# Reshaping a minibinder against a phage tail terminator

A tryptophan flanked by an arginine and a glycine marks one strand of the tail terminator from Fowlmouthvirus fowlmouth. The target site extends from this strand across its neighbors and nearby loops, and an 82-residue minibinder is modelled against it. The structures and binding effects described here may be plausible, but all are computed and none is measured.

Target sequence: MSRAAVFDAITSDSNLNSVGLNADTVFHTWSSDERPVSTGAFAMLRWGTQGAPYWQQVKAPVNLMIWIHYPEVVTNDYGKIDKILDRIDSVLSAQRDVVGSDGYTLSFVRLGGRSADLVDDGFSTITKYAAYQVFYR

Starting binder: SDRERRFRRLPRRFVRLTRRYIRDELGLDDSDGYLLDFFFDDGGGDDPDDFQVWALLHTRDYLYLFYIDDGRFHVRRFRIRH

Here is the predicted structure of the unmutated complex.
């Protein structure tokens, strides 16, 4: 599983860093104890393979959702989220045969769709996600 | 093995919990026109704590994310902007 290569690609990109996405604002999982204290954008990654009827798969591409959040007090412009996702699309599309720090090789990433414009009342943020298929060896 | 048995049981329990929440807490049934998708990730299969299950429920006005974190069932709701 090549999660490290994806995380490193996103968190090391200077354009994404300039809008506040880095190793401190990109989160791997949903957790009640990992609420970001951010005045700008932050991201949450959710990994998973669609399970039915092949719900226990051994070697398949892994689905990835990347949720981009902005505090509502900072902006209500979803165009800002779309620009971040456009950059993430470019960053991930460029990944070819990258060996991650976890020892797995990221072969390539297939871009998927995006969610509707969403509001997360719990975080008081606007948000959207983009979906990806991550192929590894 | 115990690992395989845990993985098989957990997704079935998660599906049951999710469907119960939809019915009992949200009051939705088959006639309400919603989309529900389930996903799982075993984290490469080595550590049961890396195992994740989640689901997306898309209704007219809300998107719900269901997942297991630290053995607990969670639900997050997002309002859809039209």
């Amino acid at each position: 599983m090549s999660r490290a290569a994806v995380f490193d690609a996103i968190t090391s990109d200077s354009n994404l860093n300039s809008v506040g996405l880095n190793a401190d604002t990109v989160f791997h999982t949903w957790s009640s104890d990992e609420r970001p204290v951010s005045t700008g954008a932050f991201a949450m990654l959710r990994w998973g393979t669609q399970g039915a009827p092949y719900w226990q798969q051994v070697k398949a591409p892994v689905n990835l959702m990347i949720w981009i959040h902005y505090p509502e007090v900072v902006t209500n412009d979803y165009g800002k989220i779309d620009k971040i996702l456009d950059r993430i699309d470019s960053v991930l599309s460029a990944q070819r045969d990258v060996v991650g720090s976890d020892g797995y090789t990221l072969s390539f990433v297939r871009l998927g769709g995006r969610s509707a414009d969403l509001v997360d009342d719990g975080f008081s943020t606007i948000t959207k996600y983009a979906a990806y298929q991550v192929f590894y060896r | 093995s115990d690992r395989e048995r845990r993985f098989r049981r957990l997704p079935r329990r998660f599906v049951r919990l999710t469907r119960r929440y939809i019915r009992d807490e949200l009051g939705l049934d088959d006639s309400d026109g919603y989309l529900l998708d389930f996903f799982f990730d075993d984290g490469g299969g080595d550590d049961p704590d890396d195992f994740q299950v989640w689901a997306l429920l898309h209704t007219r006005d809300y998107l719900y994310l269901f997942y297991i974190d630290d053995g607990r069932f969670h639900v997050r709701r997002f309002r859809i902007r039209h």

The binder's first strand pairs with the backbone of target T49 and G51, and its fourth with target V119. Between them, its sheet presents side chains to the target. Each design is built on the baseline, the best binder so far, and compared with it. All replacements are in the binder.

## F78→W

F78, on the fourth strand, rests against target W67, L118, V119, D120 and T127. The replacement is predicted to be damaging, and the design has no reliable pose. The larger indole may not fit a space that accommodates a phenyl ring.

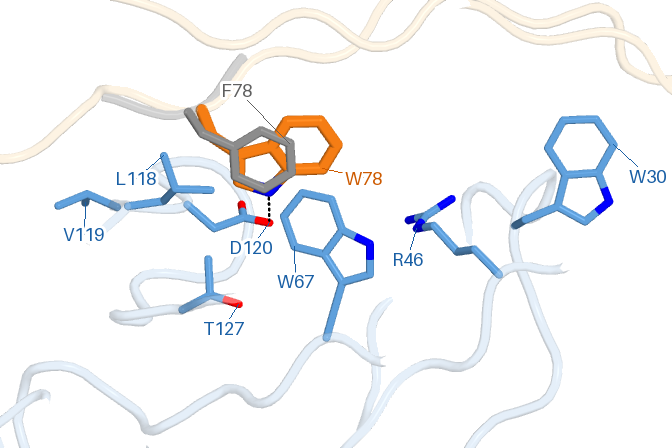
F78→W near target W67, L118 and T127, with the old side chain gray, the new one orange and target residues blue. Only one of the repeated predictions is pictured each time, with dashes for its possible hydrogen bonds; a bond that most other predictions lack is treated as absent in the text.

## P11→K + D41→Y

P11, in the first helix, only grazes target W55. D41, on the first strand, forms a salt bridge with target R3 and lies against W47 and G48.

The modelled interface improves, and this design becomes the baseline. Y41 spreads over target M1, R3, W47, G48 and V62, while binder D50 takes over the salt bridge. K11 has no stable contact, and binder F51 leaves target W55. Broader packing could help, as could removing a proline from a helix, but this design cannot separate the two.

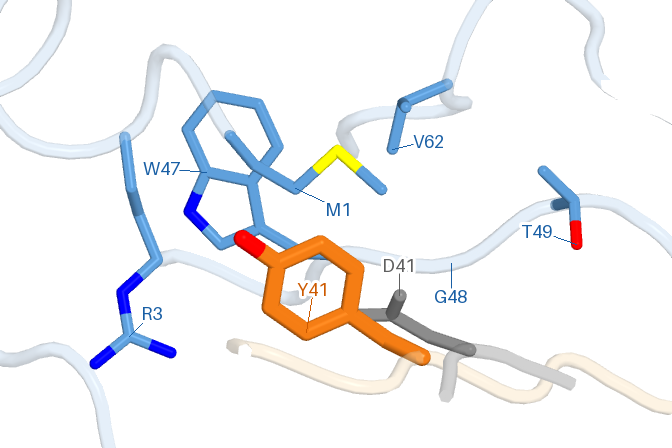
D41→Y beside target M1, R3, W47, G48 and V62.

## F40→K

F40 pairs its backbone with target T49 and leans on G51. With lysine here, the modelled interface deteriorates. The backbone hydrogen bond survives but the G51 contact goes, suggesting that a flat ring covers this glycine better than a flexible, charged chain does.

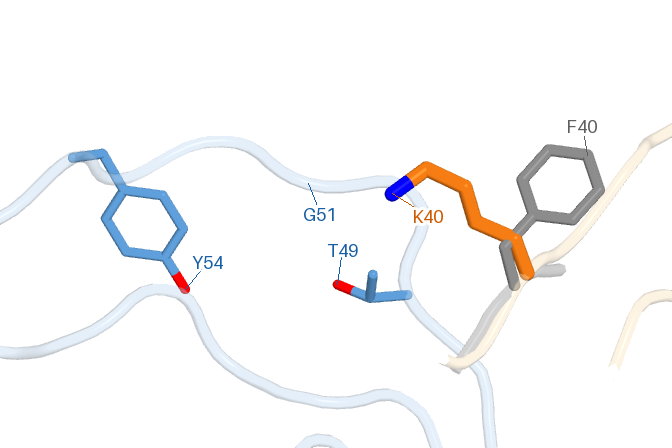
F40→K near target T49, G51 and Y54.

## Q52→L + W54→F + R76→A

On the second strand, Q52 brushes target R3, H28, R46 and W47. W54 sits against target R46, W47 and M65 and hydrogen-bonds to the W47 backbone. R76, on the fourth strand, touches target W30 and F123 and forms a salt bridge with D120.

The combination is predicted to be severely damaging, and no dependable pose emerges. Phenylalanine lacks the indole's hydrogen-bond donor and alanine cannot form a salt bridge, so either loss may contribute.

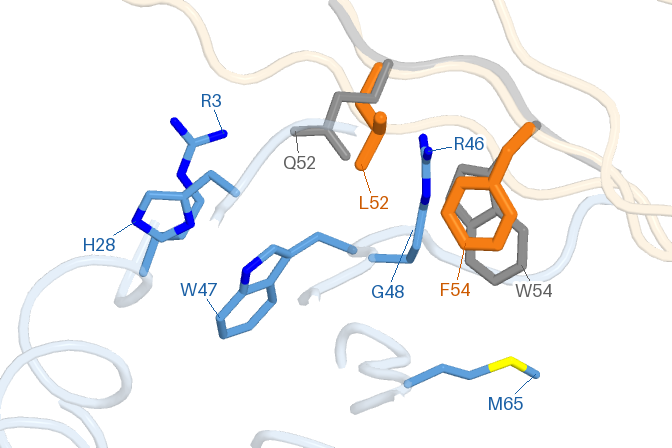
W54→F and Q52→L, laid onto the earlier design's pose, near target R46, W47 and M65.

## R12→Y + R76→F + F78→V

R12, in the first helix, contacts target Y54. R76 pairs with target D120, and F78 sits by target W67, L118 and T127.

Here the modelled interface deteriorates sharply. Y12 finds no lasting partner, F76 touches target W30 and D120 without a salt bridge, and V78 falls short of T127. Binder F40 also loses its backbone bond to target T49, so the disturbance appears to reach across the sheet.

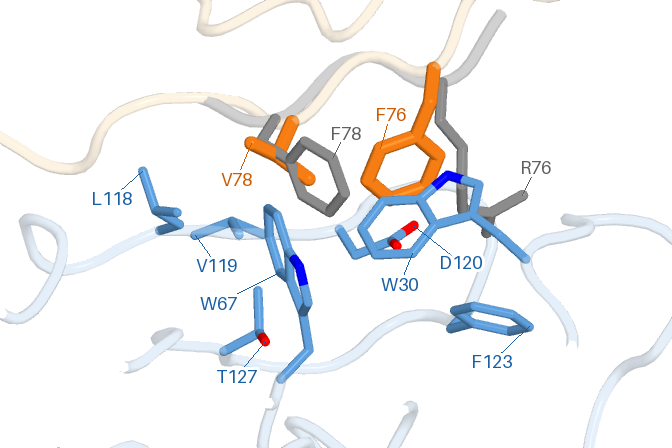
F78→V and R76→F among target W30, W67, L118, D120 and T127.

## Y41→L + L56→A

Y41 covers the patch around target R3 and W47, while L56, on the second strand, meets target M65, W67 and Y129. Shrinking both is predicted to be damaging. L41 retains only target M1 and W47, A56 loses its contacts, and binder D50 releases target R3. Reduced hydrophobic packing and the missing charge pair are both plausible causes.

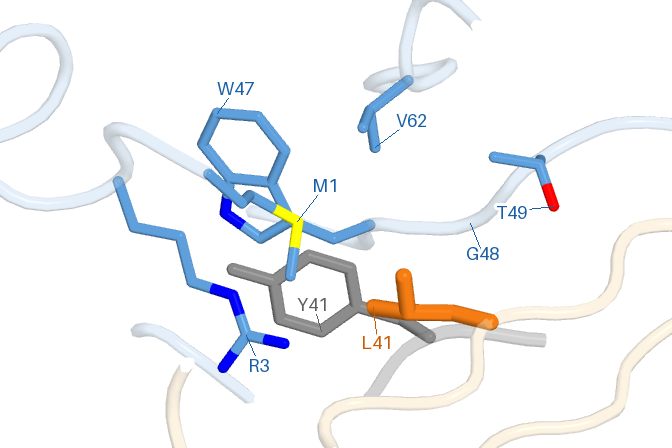
Y41→L beside target M1, R3 and W47.

## K11→E + F40→W + L63→G

K11 has no stable partner in this baseline. F40 lies along target T49 and G51, and L63, on the third strand, touches target W67 and L118.

The modelled interface deteriorates. E11 reaches target P53 and Y54, and W40 adds a hydrogen bond to the target A52 backbone and contact with Q56, but G63 touches nothing consistently. Glycine removes packing and tends to destabilize strands, which may outweigh those additions.

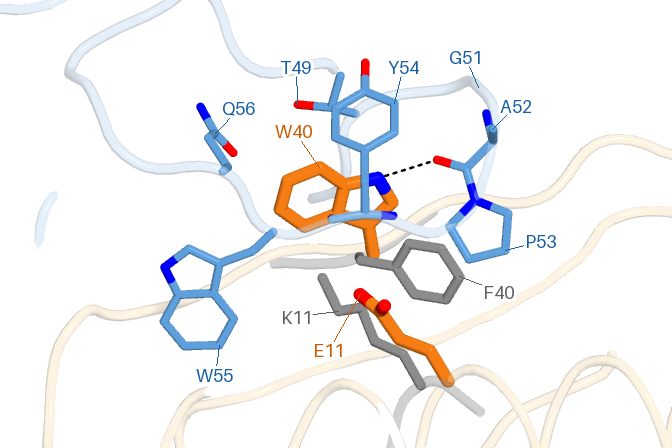
F40→W and K11→E near target T49, A52, P53, Y54 and Q56.

## Y41→D

Y41 lies against target M1, R3, W47, G48 and V62. Restoring the original aspartate is predicted to be advantageous and sets a new baseline. D41 reclaims the target R3 salt bridge from binder D50, and binder D69 gains a hydrogen bond to target S31. A well-placed charge seems to suit this spot better than a broad ring.

The baseline now differs from the start only by P11→K, which therefore accounts for the net predicted gain. In this model, K11 touches target P53 and hydrogen-bonds to the P53 and W55 backbones.

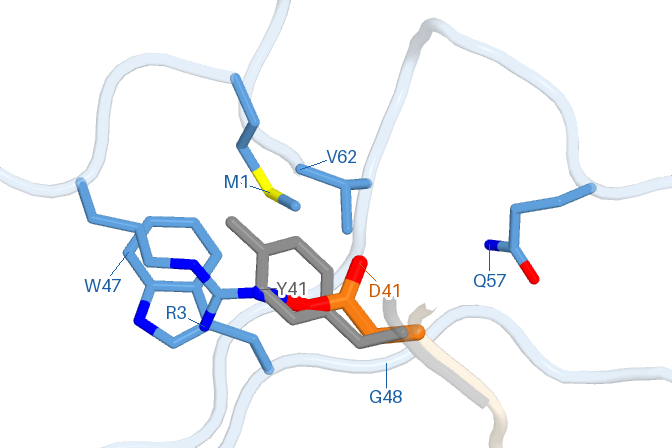
Y41→D beside target R3 and W47.

## D2→E + D42→P + R60→P

D2, in the first helix, and R60, in a loop, have no regular target partners. D42, just past the first strand, touches target Q57.

A large deterioration of the modelled interface follows. None of the new residues holds a contact, and although binder E4 reaches target Y54, K11 loses target P53 and W55. The prolines may constrain the loops in ways that shift the helix.

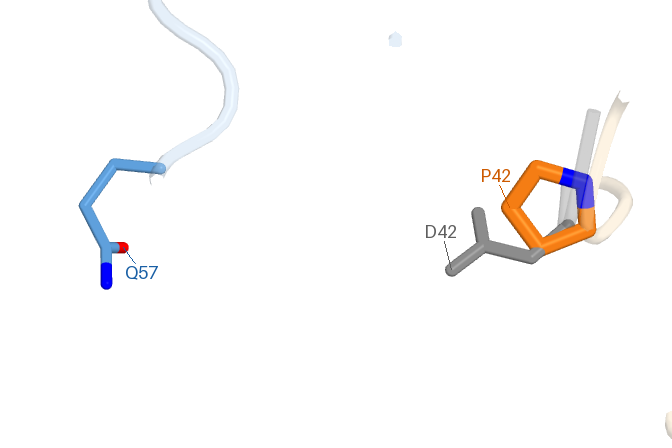
D42→P next to target Q57.

## F40→H + D69→H + F78→Y

F40 runs along target T49, G51, A52 and Q57. D69, on the third strand, hydrogen-bonds to target S31, and F78 sits by target W67 and L118.

This design is predicted to be highly damaging and yields no trustworthy pose. Tyrosine's hydroxyl might crowd position 78, as tryptophan seems to, but the histidines could also be responsible.

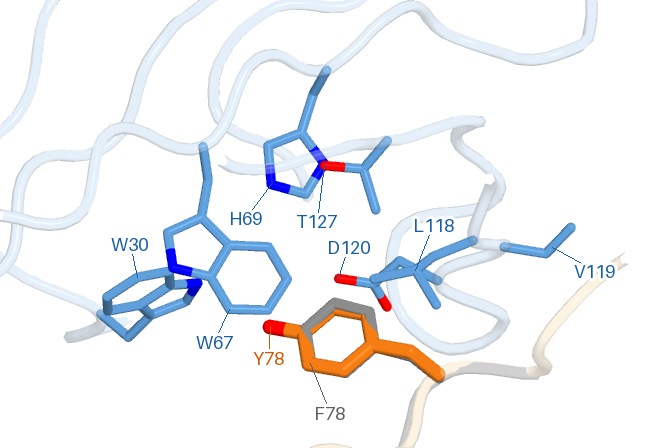
F78→Y among target W67, H69, L118 and T127.

## L65→M

L65, on the third strand, contacts target R46. Methionine is predicted to be tolerated, with essentially no change, so the baseline keeps leucine. M65 in the binder meets target W30 and W67 instead. Binder Q52 gains a hydrogen bond to target R46 while binder D69 loses its bond to target S31, and these exchanges apparently balance.

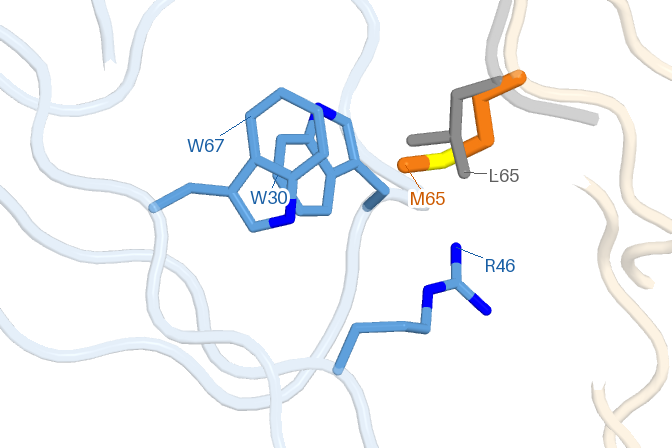
L65→M near target W30, R46 and W67.

## F40→H + Y67→E + R77→I

F40 covers target G51 and A52. Y67, on the third strand, rests on target R46 and hydrogen-bonds to the W30 backbone. R77, on the fourth, forms a salt bridge with target D121.

Together, the replacements are predicted to be damaging. H40 keeps the strand pairing and bonds to the target A52 backbone, and E67 pairs with target R46. However, I77 merely skims target V119, and binder K11 loses target P53 and W55. The new polar contacts apparently do not repay these losses.

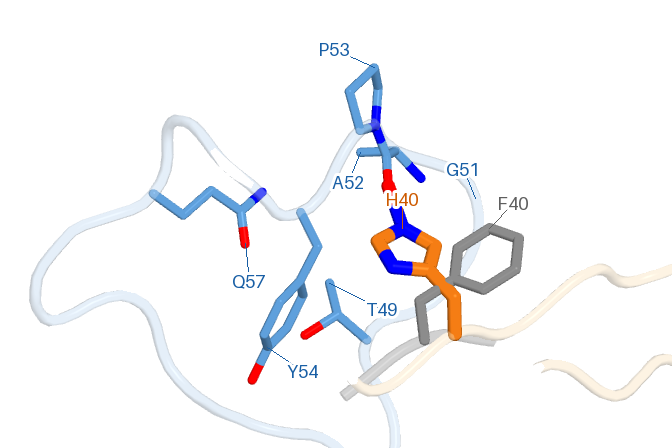
F40→H near target T49, A52 and Y54.

## D50→H + Q52→D + L63→V

D50, in a loop, has no consistent partner. Q52 lightly touches target R3, T29, R46 and W47, and L63 meets target W67 and L118.

The modelled interface improves, and all three replacements enter the baseline. D52 forms a salt bridge with target R46, V63 keeps L118, and H50 stays unengaged. Binder H58 gains a hydrogen bond to target Y129, while binder D69 loses its bond to target S31. The new charge pair is an attractive explanation, as is valine's preference for strands, but neither is tested alone.

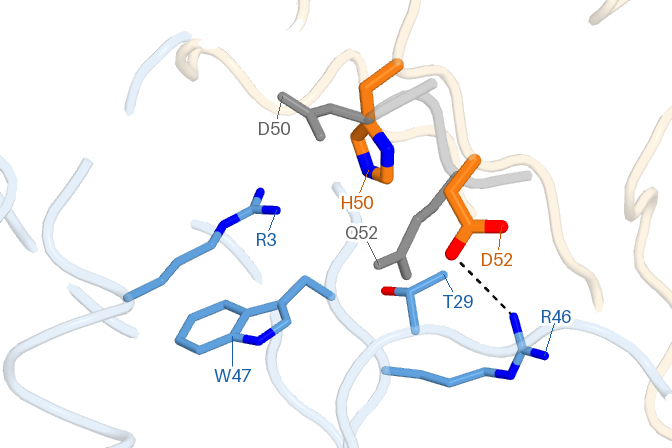
Q52→D and D50→H near target R3, R46 and W47.

## V15→I

V15, in the first helix, rests on target P53. Although isoleucine adds just one carbon, it is predicted to be strongly damaging. I15 loses P53, binder K11 loses target P53 and W55, and binder F7 leaves target Q57. The extra bulk may keep the helix from settling against this target loop.

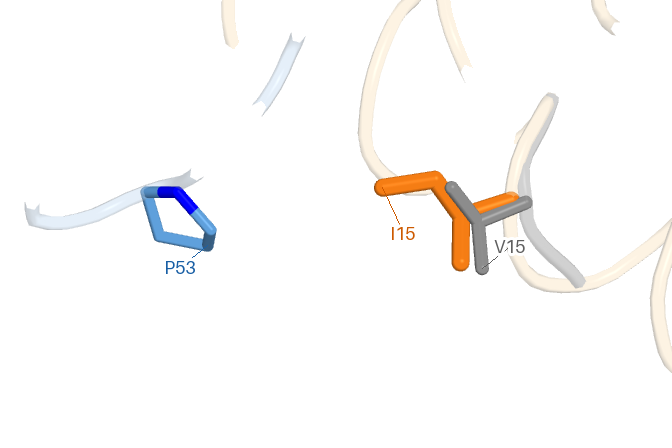
V15→I beside target P53.

## V15→I + D42→P + G44→N

V15 touches target P53 and D42 touches target Q57, while G44, in the same loop as D42, scarcely reaches target M1 and Y104.

The modelled interface deteriorates. I15 and P42 hold no contacts, N44 only grazes target M1, R3 and D102, and binder F7 and K11 again lose their partners. This fits a displaced helix, though the contacts do not explain why the decline is smaller than with V15→I alone.

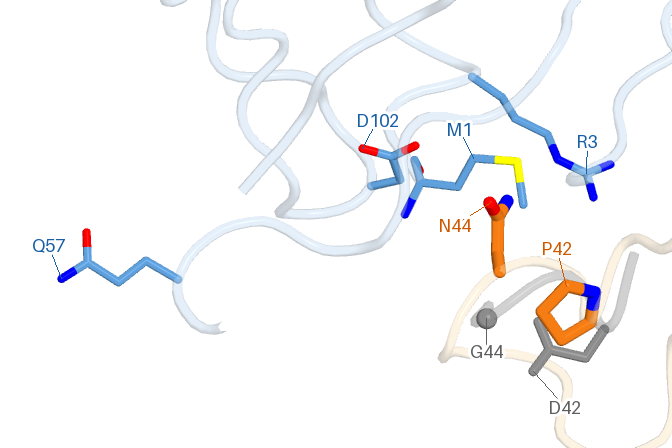
G44→N and D42→P near target M1, R3, Q57 and D102.

## D41→Q + Y67→L + I80→F

D41 pairs with target R3 and touches W47 and G48. Y67 leans on target R46, and I80, on the fourth strand, on target L118.

The predicted damage is large. Q41 shifts to target M1 and V62, L67 hardly reaches R46, and F80 adds target A116. Binder D52 picks up target R3, but binder F7 and D42 lose target Q57. Neutralizing position 41 and removing the ring at 67 probably cost more than the added contacts return.

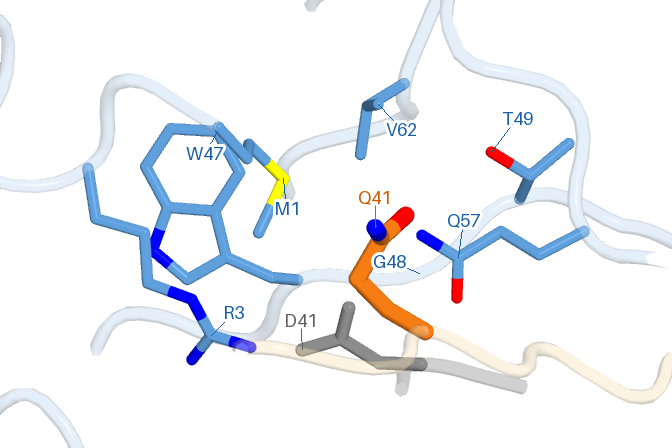
D41→Q near target M1, R3, W47 and V62.

## What the predictions favor

The best design carries P11→K + D50→H + Q52→D + L63→V. It is predicted to be far better than the start, and its interface is modelled with confidence.

Final binder: SDRERRFRRLKRRFVRLTRRYIRDELGLDDSDGYLLDFFFDDGGGDDPDHFDVWALLHTRDYVYLFYIDDGRFHVRRFRIRH

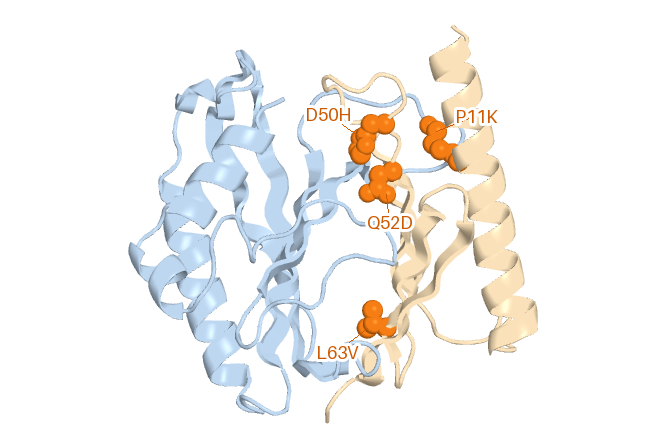
The final complex, with the target pale blue, the binder pale orange and side chains that differ from the start as orange spheres.

The predictions favor a sheet that pairs with the target backbone at both edges, through binder F38 and F40 on one side and R79 and R81 on the other. Between them, binder W54 supplies a ring and a hydrogen-bond donor by target W47, L56 covers target M65, W67 and Y129, and F78 fits against target W67 and L118. Position 63 accepts valine, and position 65 either leucine or methionine.

Around this core, the models favor complementary charges: binder D41 and D52 face target R3 and R46, while binder R76, R79 and R81 face target D120, D121 and E72. In the helix, lysine at 11 and valine at 15 suit the target loop around P53.

The clearest replacements to avoid, each predicted to be unfavorable on its own, are isoleucine at 15, lysine at 40, tyrosine at 41 and tryptophan at 78. Loop prolines and trimming of binder W54, L56 or R76 also look risky, though that evidence comes only from combined replacements.